Mutating an antibody Fv against HicA

The target is the HicA protein from Gammaproteobacteria: MSKIDKVIQKMRDNPRDWKLDSLEVIAKRFDIQVRKSGGSHAVFMHKDSNIVVTIPAKRPIKAVYIYQFLVLLDDIGA

The starting Fv, numbered sequentially along each chain: VH: EVQLVQSGAEVKKPGASVKVSCKASGYNFTRYAIHWVRQAPGQGLEWIGYILPYAGHPTYRRKFQGRVTMTADTSTSTVYMELSSLRSEDTAVYYCARDLTISSLFIALGYWGQGTLVTVSS VL: DVQVTQSPSSLSASVGDRVTITCRSSQSITDSDGIKYLSWYLHKPGKAPQLLIYEASNRASGVPDRFSGSGSGTDFTLTISSLQPEDFATYYCQQSYDDILTFGQGTKVEIK

Structure prediction before any mutation:
């Protein structure tokens, strides 16, 4: 089990207190494209999924957005 | 096609609880949030909260915190909303509704159940 | 919580009329990236609400092109270009800024 797999499992266990930077690290590992629009939110997309996840840049990130990010990871097999 | 089918009308006394069901079909149940919205007689629409079935994660409007419980059963593709300590002002039609998309910053309710009348009377 | 107020509260109109309903929020619900946290619904007695417009100006699937939405900041408009018999209903705006949903008080459109 890789270090990134352990981070994802930690995220599934507790969706609180995650930073956008942590999501971007995971995104890079799985070839998820990230667009930042004007600094208010980030958009996560993957070529093999029709799911587009939009997350506010405002801290802290609400748990619902972490779960939506995890839905994208599940859809691409991560 | 997306369908949300709710349980039938309920008549309750003050102080009781009611549990309304919303059975979903035609889409990936776990991936979209289900909201609950009510309309009391002669009044407008009032949002109660939502649940994301993926993790069984609910969010409640502050007004209902402590009285409302939302749950999801993935085996039956059904969400439930339970409202406790009922009062006469809780008399309303209760709707379940699904988010238009899996994720967006705006929230738009694209698909609605048929509504469930809950009457609270002495 | 952000409040939204509709105007008028009711109106009488005839088939073929142009109808305009406004929705004003207590604070801006258009963010710095131009995301507009405003949707419009149609609601008839005994039926579920129906989404008409999302993100201020996008028609939902199956909604006729006589329905249009516009606006930004605090001021938003729903327009029905030529009222049809099936359009007599109550219309609601709904904001979703910061993941809290509030609805306007409604605008009843009645037959003249």
């Amino acid at each position: 089990m890789s270090k990134i797999d352990k981070v994802i499992q930690k995220m599934r266990d507790n969706p609180r207190d995650w930073k956008l930077d942590s999501l971007e690290v995971i995104a890079k590992r799985f070839d998820i494209q990230v667009r930042k629009s004007g600094g208010s939110h980030a958009v996560f997309m993957h070529k093999d999924s029709n799911i587009v996840v939009t997350i506010p840049a405002k801290r802290p990130i609400k748990a619902v957005y972490i779960y939506q990010f995890l839905v994208l990871l599940d859809d691409i097999g991560a | 096609e997306v369908q949300l089918v709710q349980s039938g009308a309920e008549v309750k006394k003050p102080g009781a609880s009611v549990k309304v069901s919303c059975k979903a079909s035609g889409y990936n149940f776990t991936r979209y949030a289900i909201h609950w919205v009510r309309q009391a007689p002669g009044q407008g629409l009032e949002w109660i909260g939502y649940i994301l079935p993926y993790a069984g994660h609910p969010t409640y409007r502050r007004k209902f915190q402590g009285r409302v419980t939302m749950t999801a059963d993935t085996s039956t593709s059904t969400v439930y909303m339970e409202l406790s300590s009922l009062r006469s002002e809780d008399t309303a039609v209760y709707y379940c509704a699904r988010d238009l998309t899996i994720s967006s910053l705006f929230i738009a309710l694209g698909y609605w159940g048929q509504g469930t009348l809950v009457t609270v009377s002495s | 919580d952000v409040q939204v107020t509709q105007s008028p509260s009711s109106l009488s109109a005839s088939v073929g009329d142009r109808v305009t309903i406004t929705c004003r929020s207590s604070q801006s619900i258009t963010d710095s990236d131009g995301i507009k946290y405003l949707s419009w619904y149609l609601h008839k007695p005994g039926k579920a609400p129906q989404l008409l417009i999302y993100e201020a100006s996008n028609r939902a699937s199956g909604v006729p092109d006589r329905f249009s939405g516009s606006g930004s900041g605090t001021d938003f408009t729903l327009t029905i270009s030529s009222l049809q018999p099936e359009d007599f209903a109550t219309y609601y705006c709904q904001q979703s800024y910061d993941d809290i949903l509030t609805f306007g008080q409604g605008t009843k459109v009645e037959i003249k």

All structures here are computed, and each effect on binding reflects how a prediction model judges the interface rather than any measurement.

Round 1. What do heavy-chain Arg31Tyr and light-chain Asp31Ser do together? Arg31 rests against target Ile51, Val71 and Asp75, forming a salt bridge with Asp75, while Asp31 grazes target Ser40.

Result: The predicted effect is negative, and the starting design remains the incumbent, the best so far. Tyr31 keeps the packing but trades the salt bridge for a hydrogen bond. Ser31 grazes target Ser40 and His41, and light-chain Asp33 stops packing against that histidine. Either mutation could be responsible.

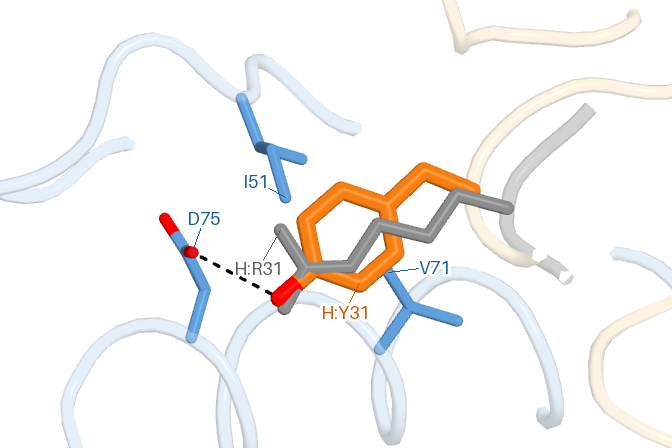
Heavy-chain Arg31Tyr near target Ile51, Val71 and Asp75, with the old side chain gray, the new one orange and target residues blue. The close-ups each come from a single predicted structure, whose polar contacts are dashed; some don't hold up in repeat predictions, and the text doesn't count them.

Round 2. How do heavy-chain Tyr54Leu and light-chain Ser32Gly fare? Tyr54 hydrogen-bonds to target Arg12 and Asp74 and lies against Tyr67, Leu70 and Val71. Ser32 skims target Ser40.

Result: The pair is computed to be strongly unfavorable and is dropped. No reliable binding geometry emerges, so there are no contacts to inspect. Losing the tyrosine's ring and hydroxyl is a plausible cause.

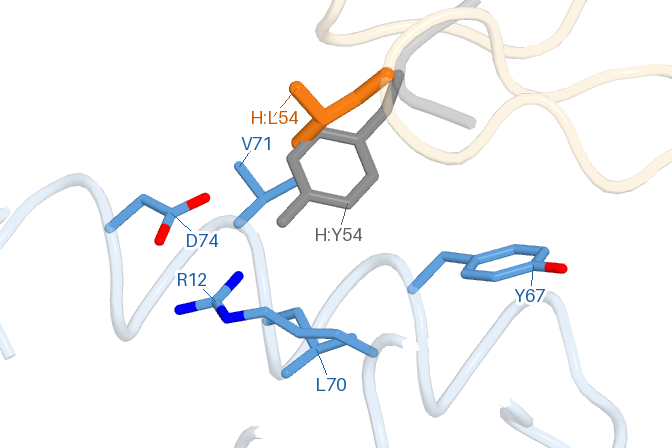
Heavy-chain Tyr54Leu with target Arg12, Tyr67, Leu70, Val71 and Asp74.

Round 3. What if heavy-chain Arg31Tyr and Leu52Phe accompany light-chain Asp99Tyr? Arg31 pairs with target Asp75, and Leu52 brushes target Val64 and Tyr67. Asp99 forms a salt bridge with target Lys62 and a hydrogen bond with Tyr65.

Result: The predicted effect is positive, and all three mutations enter the incumbent. Tyr31 again hydrogen-bonds to target Asp75, Phe52 presses against target Tyr67 and Val71, and Tyr99 covers target Val64 and Tyr65. Aromatic packing on this helical surface may outweigh the lost salt bridges.

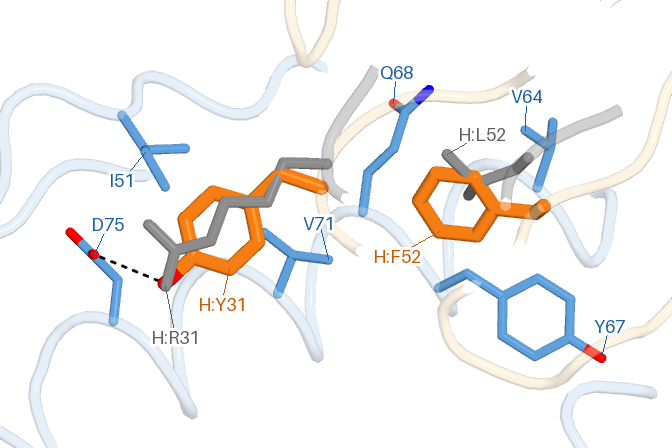
Heavy-chain Arg31Tyr and Leu52Phe with target Ile51, Val64, Tyr67, Val71 and Asp75.

Round 4. What follows from heavy-chain Ala33Pro and Ile102Val? Ala33 has no consistent target contact. Ile102 touches target Ile51, and its backbone hydrogen-bonds to target Gln68.

Result: This combination is computed to be favorable and is carried forward. Val102 keeps both interactions, Pro33 just reaches target Val64, and heavy-chain Phe52 now packs against that valine too. Proline may help position its neighbors, though these small contact changes explain little.

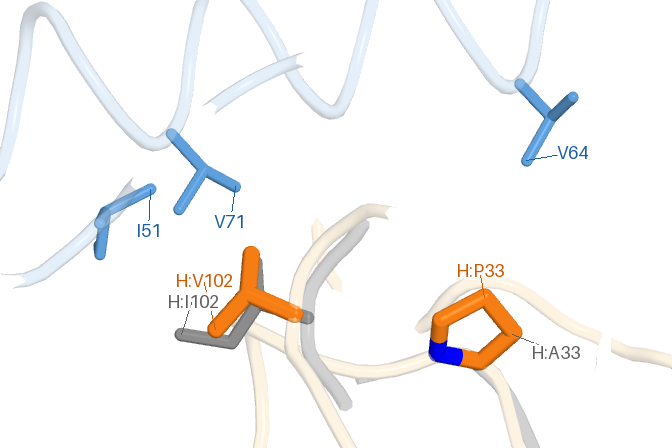
Heavy-chain Ile102Val and Ala33Pro with target Ile51, Val64 and Val71.

Round 5. How does the incumbent respond to heavy-chain Tyr31Asn, Tyr54Trp and His57Tyr? Tyr31 contacts target Ile51, Val71 and Asp75, Tyr54 hydrogen-bonds to target Arg12 and Asp74, and His57 leans on target Tyr67.

Result: The predicted effect is strongly negative, so the incumbent stays. Asn31 retains only target Val71. Trp54 still packs broadly but loses the hydrogen bond to target Arg12, while Tyr57 keeps the histidine's contact. The losses at positions 31 and 54 may both contribute.

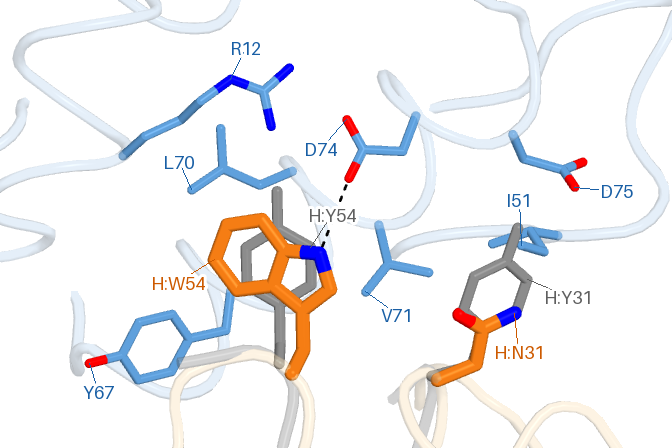
Heavy-chain Tyr54Trp and Tyr31Asn with target Arg12, Ile51, Val71, Asp74 and Asp75.

Round 6. What about heavy-chain Tyr31Arg and Leu105Pro with light-chain Tyr99Asp? Tyr31 meets target Ile51, Val71 and Asp75, and Tyr99 covers target Val64 and Tyr65. Leu105 nestles among target His41, Thr54, Ile55, Pro56 and Tyr65.

Result: Computed to be strongly unfavorable, the set is discarded. The original salt bridges return, but Pro105 reaches only target His41 and Thr54, and heavy-chain Phe52, Val102 and Ser103 each lose packing. Proline may distort the CDR-H3 loop, and the restored charge pairs apparently cannot compensate.

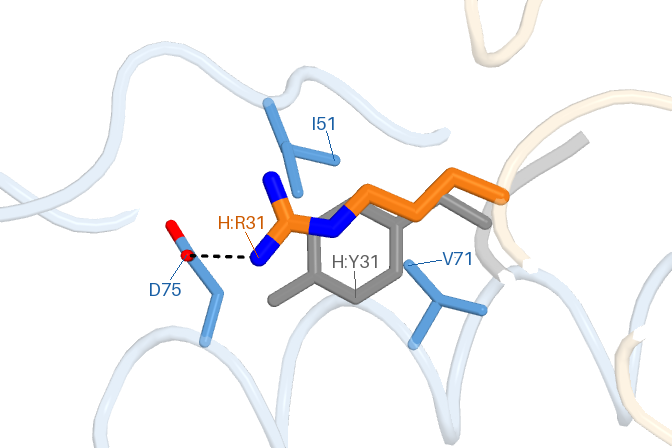
Heavy-chain Tyr31Arg with target Ile51, Val71 and Asp75.

Round 7. What happens with heavy-chain Phe52Leu and Ala55Gly? Phe52 spans target Val64, Tyr67, Gln68 and Val71, and Ala55 also touches target Tyr67.

Result: The incumbent holds, as the predicted effect is strongly negative. Leu52 packs only against target Tyr67, which Gly55 hardly reaches. The smaller residues probably leave the helix poorly covered.

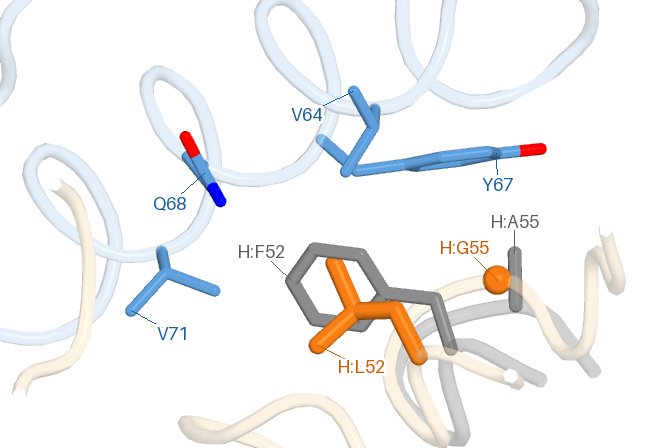
Heavy-chain Phe52Leu and Ala55Gly with target Val64, Tyr67, Gln68 and Val71.

Round 8. How do heavy-chain Phe52Tyr and light-chain Tyr99Asp compare with the incumbent? Phe52 lies along target Val64, Tyr67, Gln68 and Val71, and Tyr99 sits on target Val64 and Tyr65.

Result: They are computed to be unfavorable and are not kept. Tyr52 preserves the phenylalanine's contacts, but Asp99 only skims target Lys62, Val64 and Tyr65. Heavy-chain Tyr50 and light-chain Asp33 and Ile35 also lose packing. Removing the ring at position 99 seems the likelier cause.

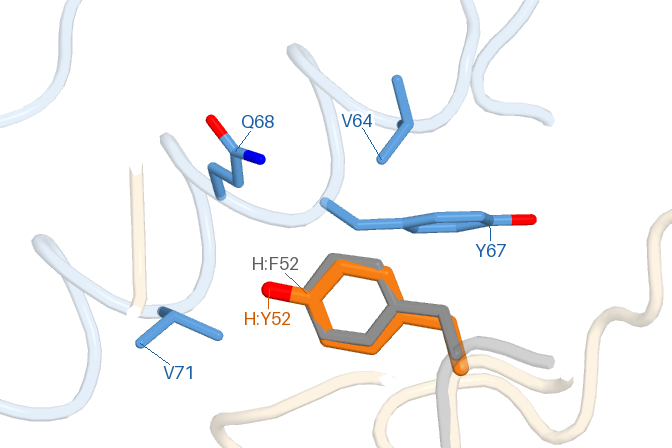
Heavy-chain Phe52Tyr with target Val64, Tyr67, Gln68 and Val71.

Round 9. What do heavy-chain Thr30Phe, Ala55Trp and Ser103Asn bring? Thr30 grazes target Val71, and Ala55 touches target Tyr67. Ser103 hydrogen-bonds to target Gln68 and the backbone of Thr54.

Result: The predicted effect is strongly negative, leaving the incumbent unchanged. Asn103 packs against target Val52, Val53 and Gln68 but makes neither hydrogen bond. Trp55 contacts target Arg12, Tyr67 and Leu70, while heavy-chain Tyr54 loses the latter two, and Phe30 adds no contact. Lost hydrogen bonds and crowding by tryptophan are both plausible costs.

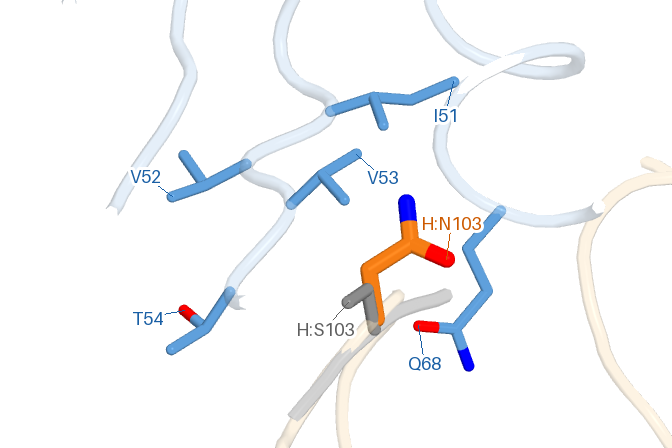
Heavy-chain Ser103Asn with target Val52, Val53, Thr54 and Gln68.

Round 10. What if heavy-chain Phe52Tyr comes with heavy-chain Val102Phe? Phe52 covers target Val64, Tyr67, Gln68 and Val71. Val102 touches target Ile51 and hydrogen-bonds through its backbone to target Gln68.

Result: The pair is computed to be favorable, giving a new incumbent. Phe102 loses the backbone bond but spreads across target Ile51, Val52, Val53, Gln68 and Val71, while Tyr52 gives up target Val71. The new ring at 102 probably fills a hydrophobic space between strand and helix, although it is not tested alone.

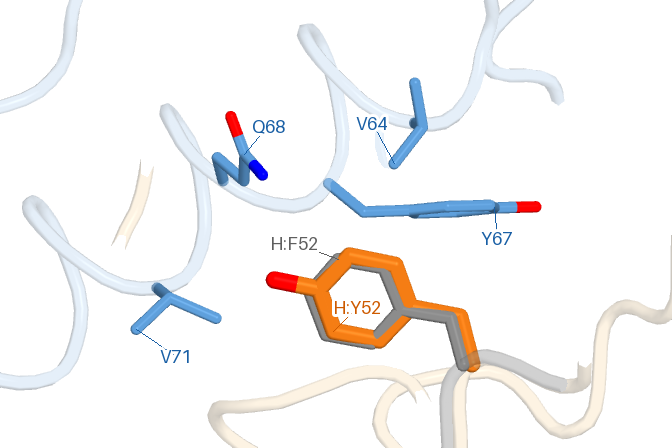
Heavy-chain Phe52Tyr with target Val64, Tyr67, Gln68 and Val71.

Round 11. How do heavy-chain Tyr50Ile and light-chain Asp31Ser fare? Tyr50 rests on target Val64, and Asp31 now has no persistent target contact.

Result: With a strongly negative predicted effect, both are set aside. Neither new residue holds a target contact. Heavy-chain His57 gains a hydrogen bond to target Tyr67, but heavy-chain Tyr52 and Tyr54 and light-chain Asp33 lose packing. Tyr50 may brace nearby rings as well as touching the target.

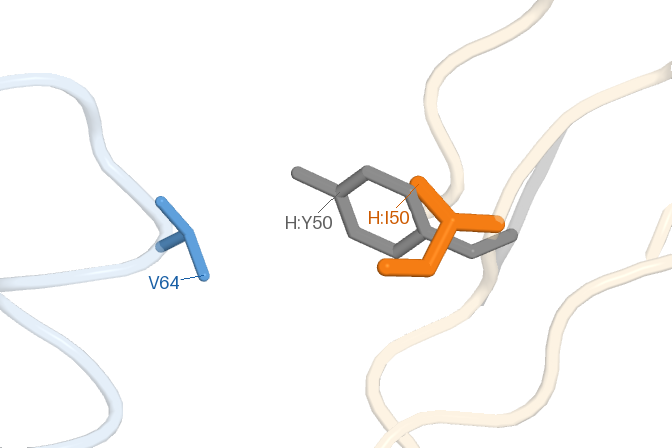
Heavy-chain Tyr50Ile with target Val64.

Round 12. What comes of heavy-chain Thr30Val and Pro33Met? The existing residues lightly touch target Val71 and Val64, respectively.

Result: The change is computed to be unfavorable, and the incumbent remains. Met33 packs against target Val64, but Val30 makes no lasting contact and heavy-chain Tyr31 loses its packing with target Asp75. A shift in the CDR-H1 loop might outweigh the added contact.

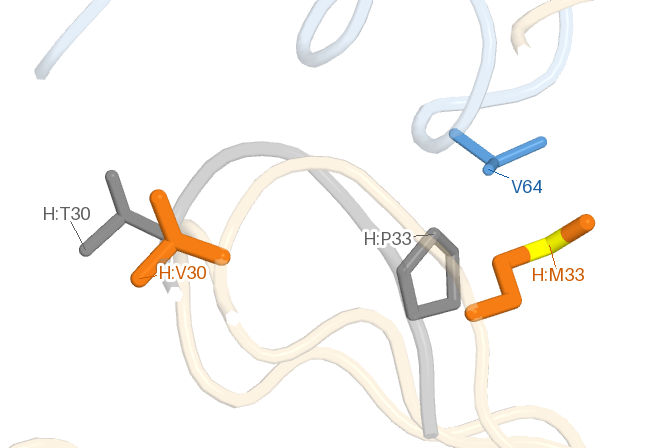
Heavy-chain Pro33Met and Thr30Val with target Val64.

Round 13. What is the effect of heavy-chain Tyr50Met and His57Glu? Tyr50 contacts target Val64, and His57 lies against target Tyr67.

Result: The predicted effect is negative, so neither is adopted. Met50 still reaches target Val64, and Glu57 adds a salt bridge to target Arg16 and a hydrogen bond to Tyr67. However, light-chain Tyr99 loses its packing with target Tyr65. The new polar bonds may not repay the cost of stripping water from glutamate and removing the rings.

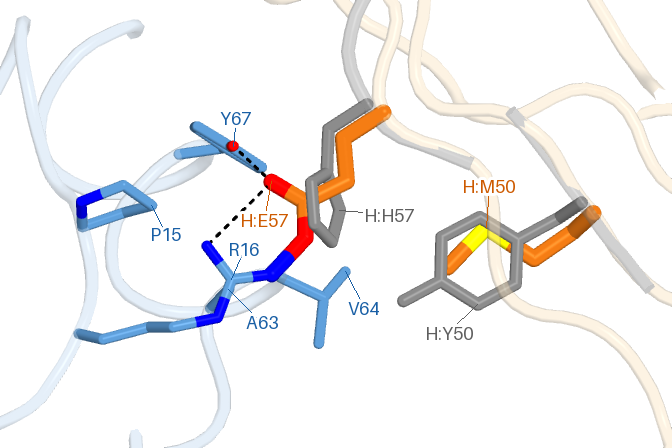
Heavy-chain His57Glu and Tyr50Met with target Arg16, Val64 and Tyr67.

Round 14. What happens with light-chain Asp33Arg and Asp98Tyr? Asp33 hydrogen-bonds to target Ser40 and His41. Asp98 holds target Lys62 through a salt bridge and a backbone hydrogen bond.

Result: These mutations are computed to be strongly unfavorable and are dropped. Arg33 touches target His41 without either hydrogen bond. Tyr98 keeps the backbone bond, adds one to the backbone of target Pro60 and packs against target Pro56, Lys58, Lys62 and Tyr65, but the salt bridge is gone. This region, with its lysines, seems to prefer acidic partners to extra bulk.

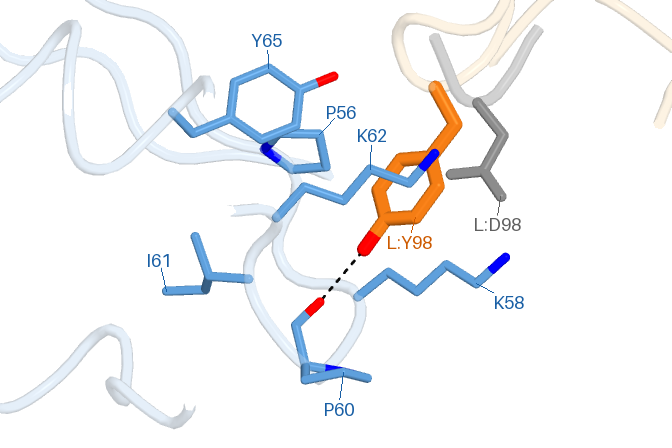
Light-chain Asp98Tyr with target Pro56, Lys58, Pro60, Lys62 and Tyr65.

Round 15. How does the incumbent respond to heavy-chain Tyr31Asn and Leu105Gln? Tyr31 touches target Val71 and hydrogen-bonds to Asp75. Leu105 sits among target His41, Thr54, Pro56 and Tyr65.

Result: The predicted effect is strongly negative, and the incumbent stands. Asn31 loses target Asp75, Gln105 loses target Pro56 and Tyr65, and heavy-chain Phe102 loses target Val53. Asparagine is probably too short, and glutamine too polar for the leucine's niche.

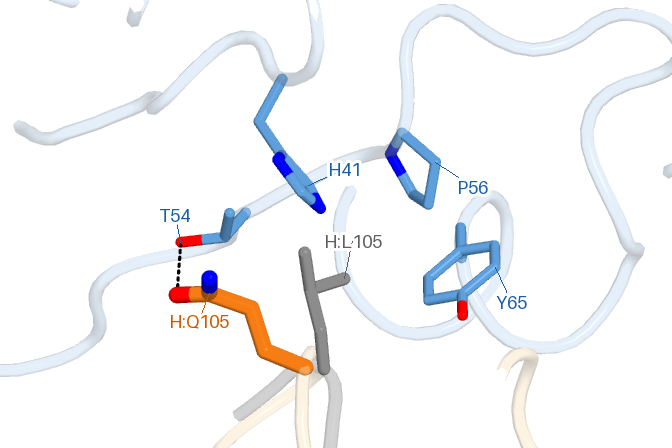
Heavy-chain Leu105Gln with target His41, Thr54, Pro56 and Tyr65.

Round 16. What about heavy-chain Ser103His and light-chain Asp31Arg? Ser103 fits against target Val53 and hydrogen-bonds to Gln68 and the Thr54 backbone. Asp31 has no regular target partner.

Result: Computed to be strongly unfavorable, this pair is also discarded. His103 merely grazes target Thr54, and Arg31 finds no stable contact. As with asparagine at 103, a larger side chain appears unable to reproduce serine's hydrogen bonds.

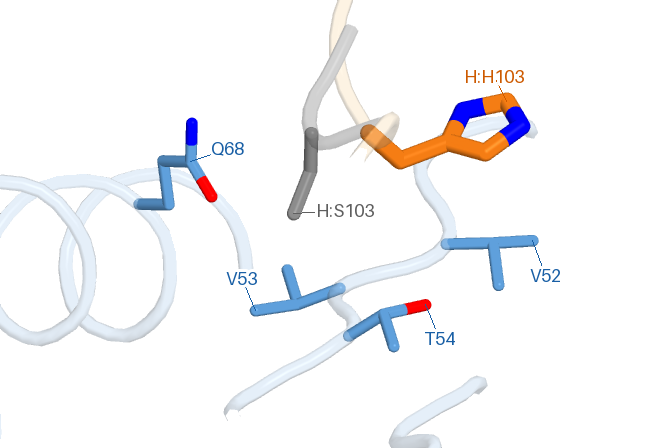
Heavy-chain Ser103His with target Val52, Val53, Thr54 and Gln68.

Round 17. What do heavy-chain Tyr31Leu and Phe102Asn do together? Tyr31 meets target Val71 and Asp75, while Phe102 covers target Ile51, Val52, Val53, Gln68 and Val71.

Result: The predicted effect is strongly negative, and the incumbent is retained. The model cannot place this Fv with confidence, so contacts offer no explanation. A small polar residue at 102 would plausibly suit that hydrophobic patch poorly, and leucine at 31 has no hydroxyl for target Asp75.

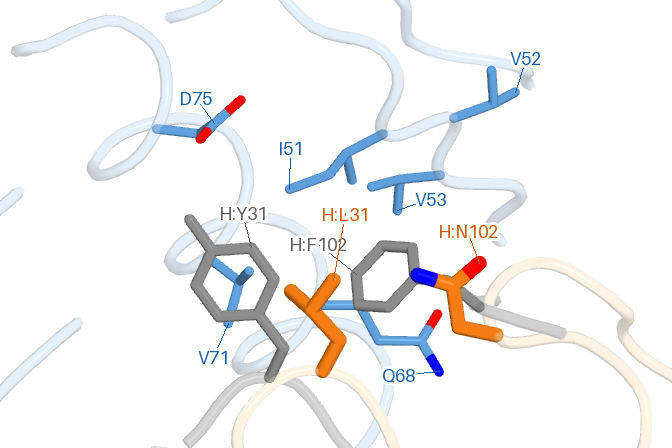
Heavy-chain Phe102Asn and Tyr31Leu with target Ile51, Val53, Gln68, Val71 and Asp75.

Round 18. How do heavy-chain Tyr52Leu and His57Tyr fare? Tyr52 lies against target Val64, Tyr67 and Gln68, and His57 touches target Tyr67.

Result: They are computed to be unfavorable and are not kept. Tyr57 adds packing with target Pro15 and Ala63 and a hydrogen bond to Arg16, but Leu52 loses target Gln68. Heavy-chain Tyr31 and Phe102 also lose some packing. As in round 7, leucine seems to cover the helix less well than a ring.

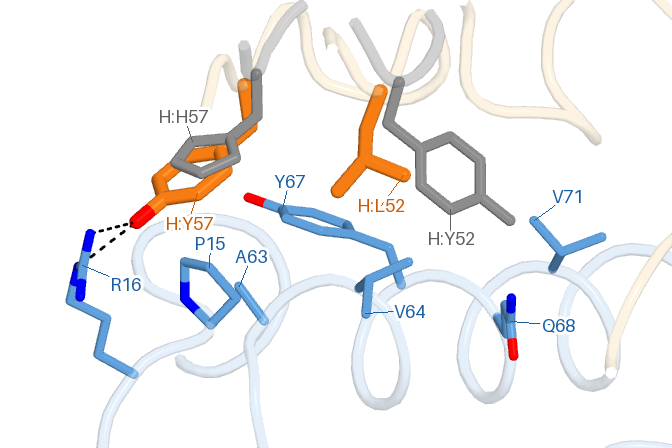
Heavy-chain Tyr52Leu and His57Tyr with target Pro15, Arg16, Val64, Tyr67 and Gln68.

The best design overall is the incumbent from round 10, carrying heavy-chain Arg31Tyr, Ala33Pro, Leu52Tyr and Ile102Phe and light-chain Asp99Tyr. Against the start, the predicted effect is strongly positive, and the interface is modelled with confidence.

Its sequence: VH: EVQLVQSGAEVKKPGASVKVSCKASGYNFTYYPIHWVRQAPGQGLEWIGYIYPYAGHPTYRRKFQGRVTMTADTSTSTVYMELSSLRSEDTAVYYCARDLTFSSLFIALGYWGQGTLVTVSS VL: DVQVTQSPSSLSASVGDRVTITCRSSQSITDSDGIKYLSWYLHKPGKAPQLLIYEASNRASGVPDRFSGSGSGTDFTLTISSLQPEDFATYYCQQSYDYILTFGQGTKVEIK

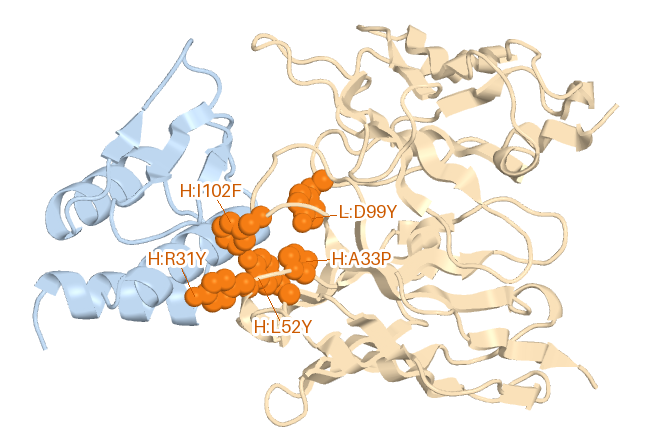
The whole final complex, with the target pale blue, the binder pale orange and side chains that differ from the start as orange spheres.

Against HicA, the predictions favor aromatic coverage of the target's helical surface from Val64 to Asp75. That means tyrosine at heavy-chain 50 and light-chain 99, tyrosine or phenylalanine at heavy-chain 52, and phenylalanine at heavy-chain 102, reaching across to target Ile51 through Val53. Heavy-chain Tyr54 and Tyr31 add hydrogen bonds to their packing, the former with target Arg12 and Asp74 and the latter with target Asp75.

Beside these rings, the predictions favor a small hydrogen-bonding serine at heavy-chain 103, a hydrophobic leucine at heavy-chain 105, and aspartates at light-chain 33 and 98 facing target Ser40, His41 and Lys62. They disfavor replacing the rings with smaller side chains, enlarging heavy-chain 103, putting proline or glutamine at heavy-chain 105, and gaining new contacts at the expense of established ones. Because every round combines mutations, each preference at a single position remains an inference.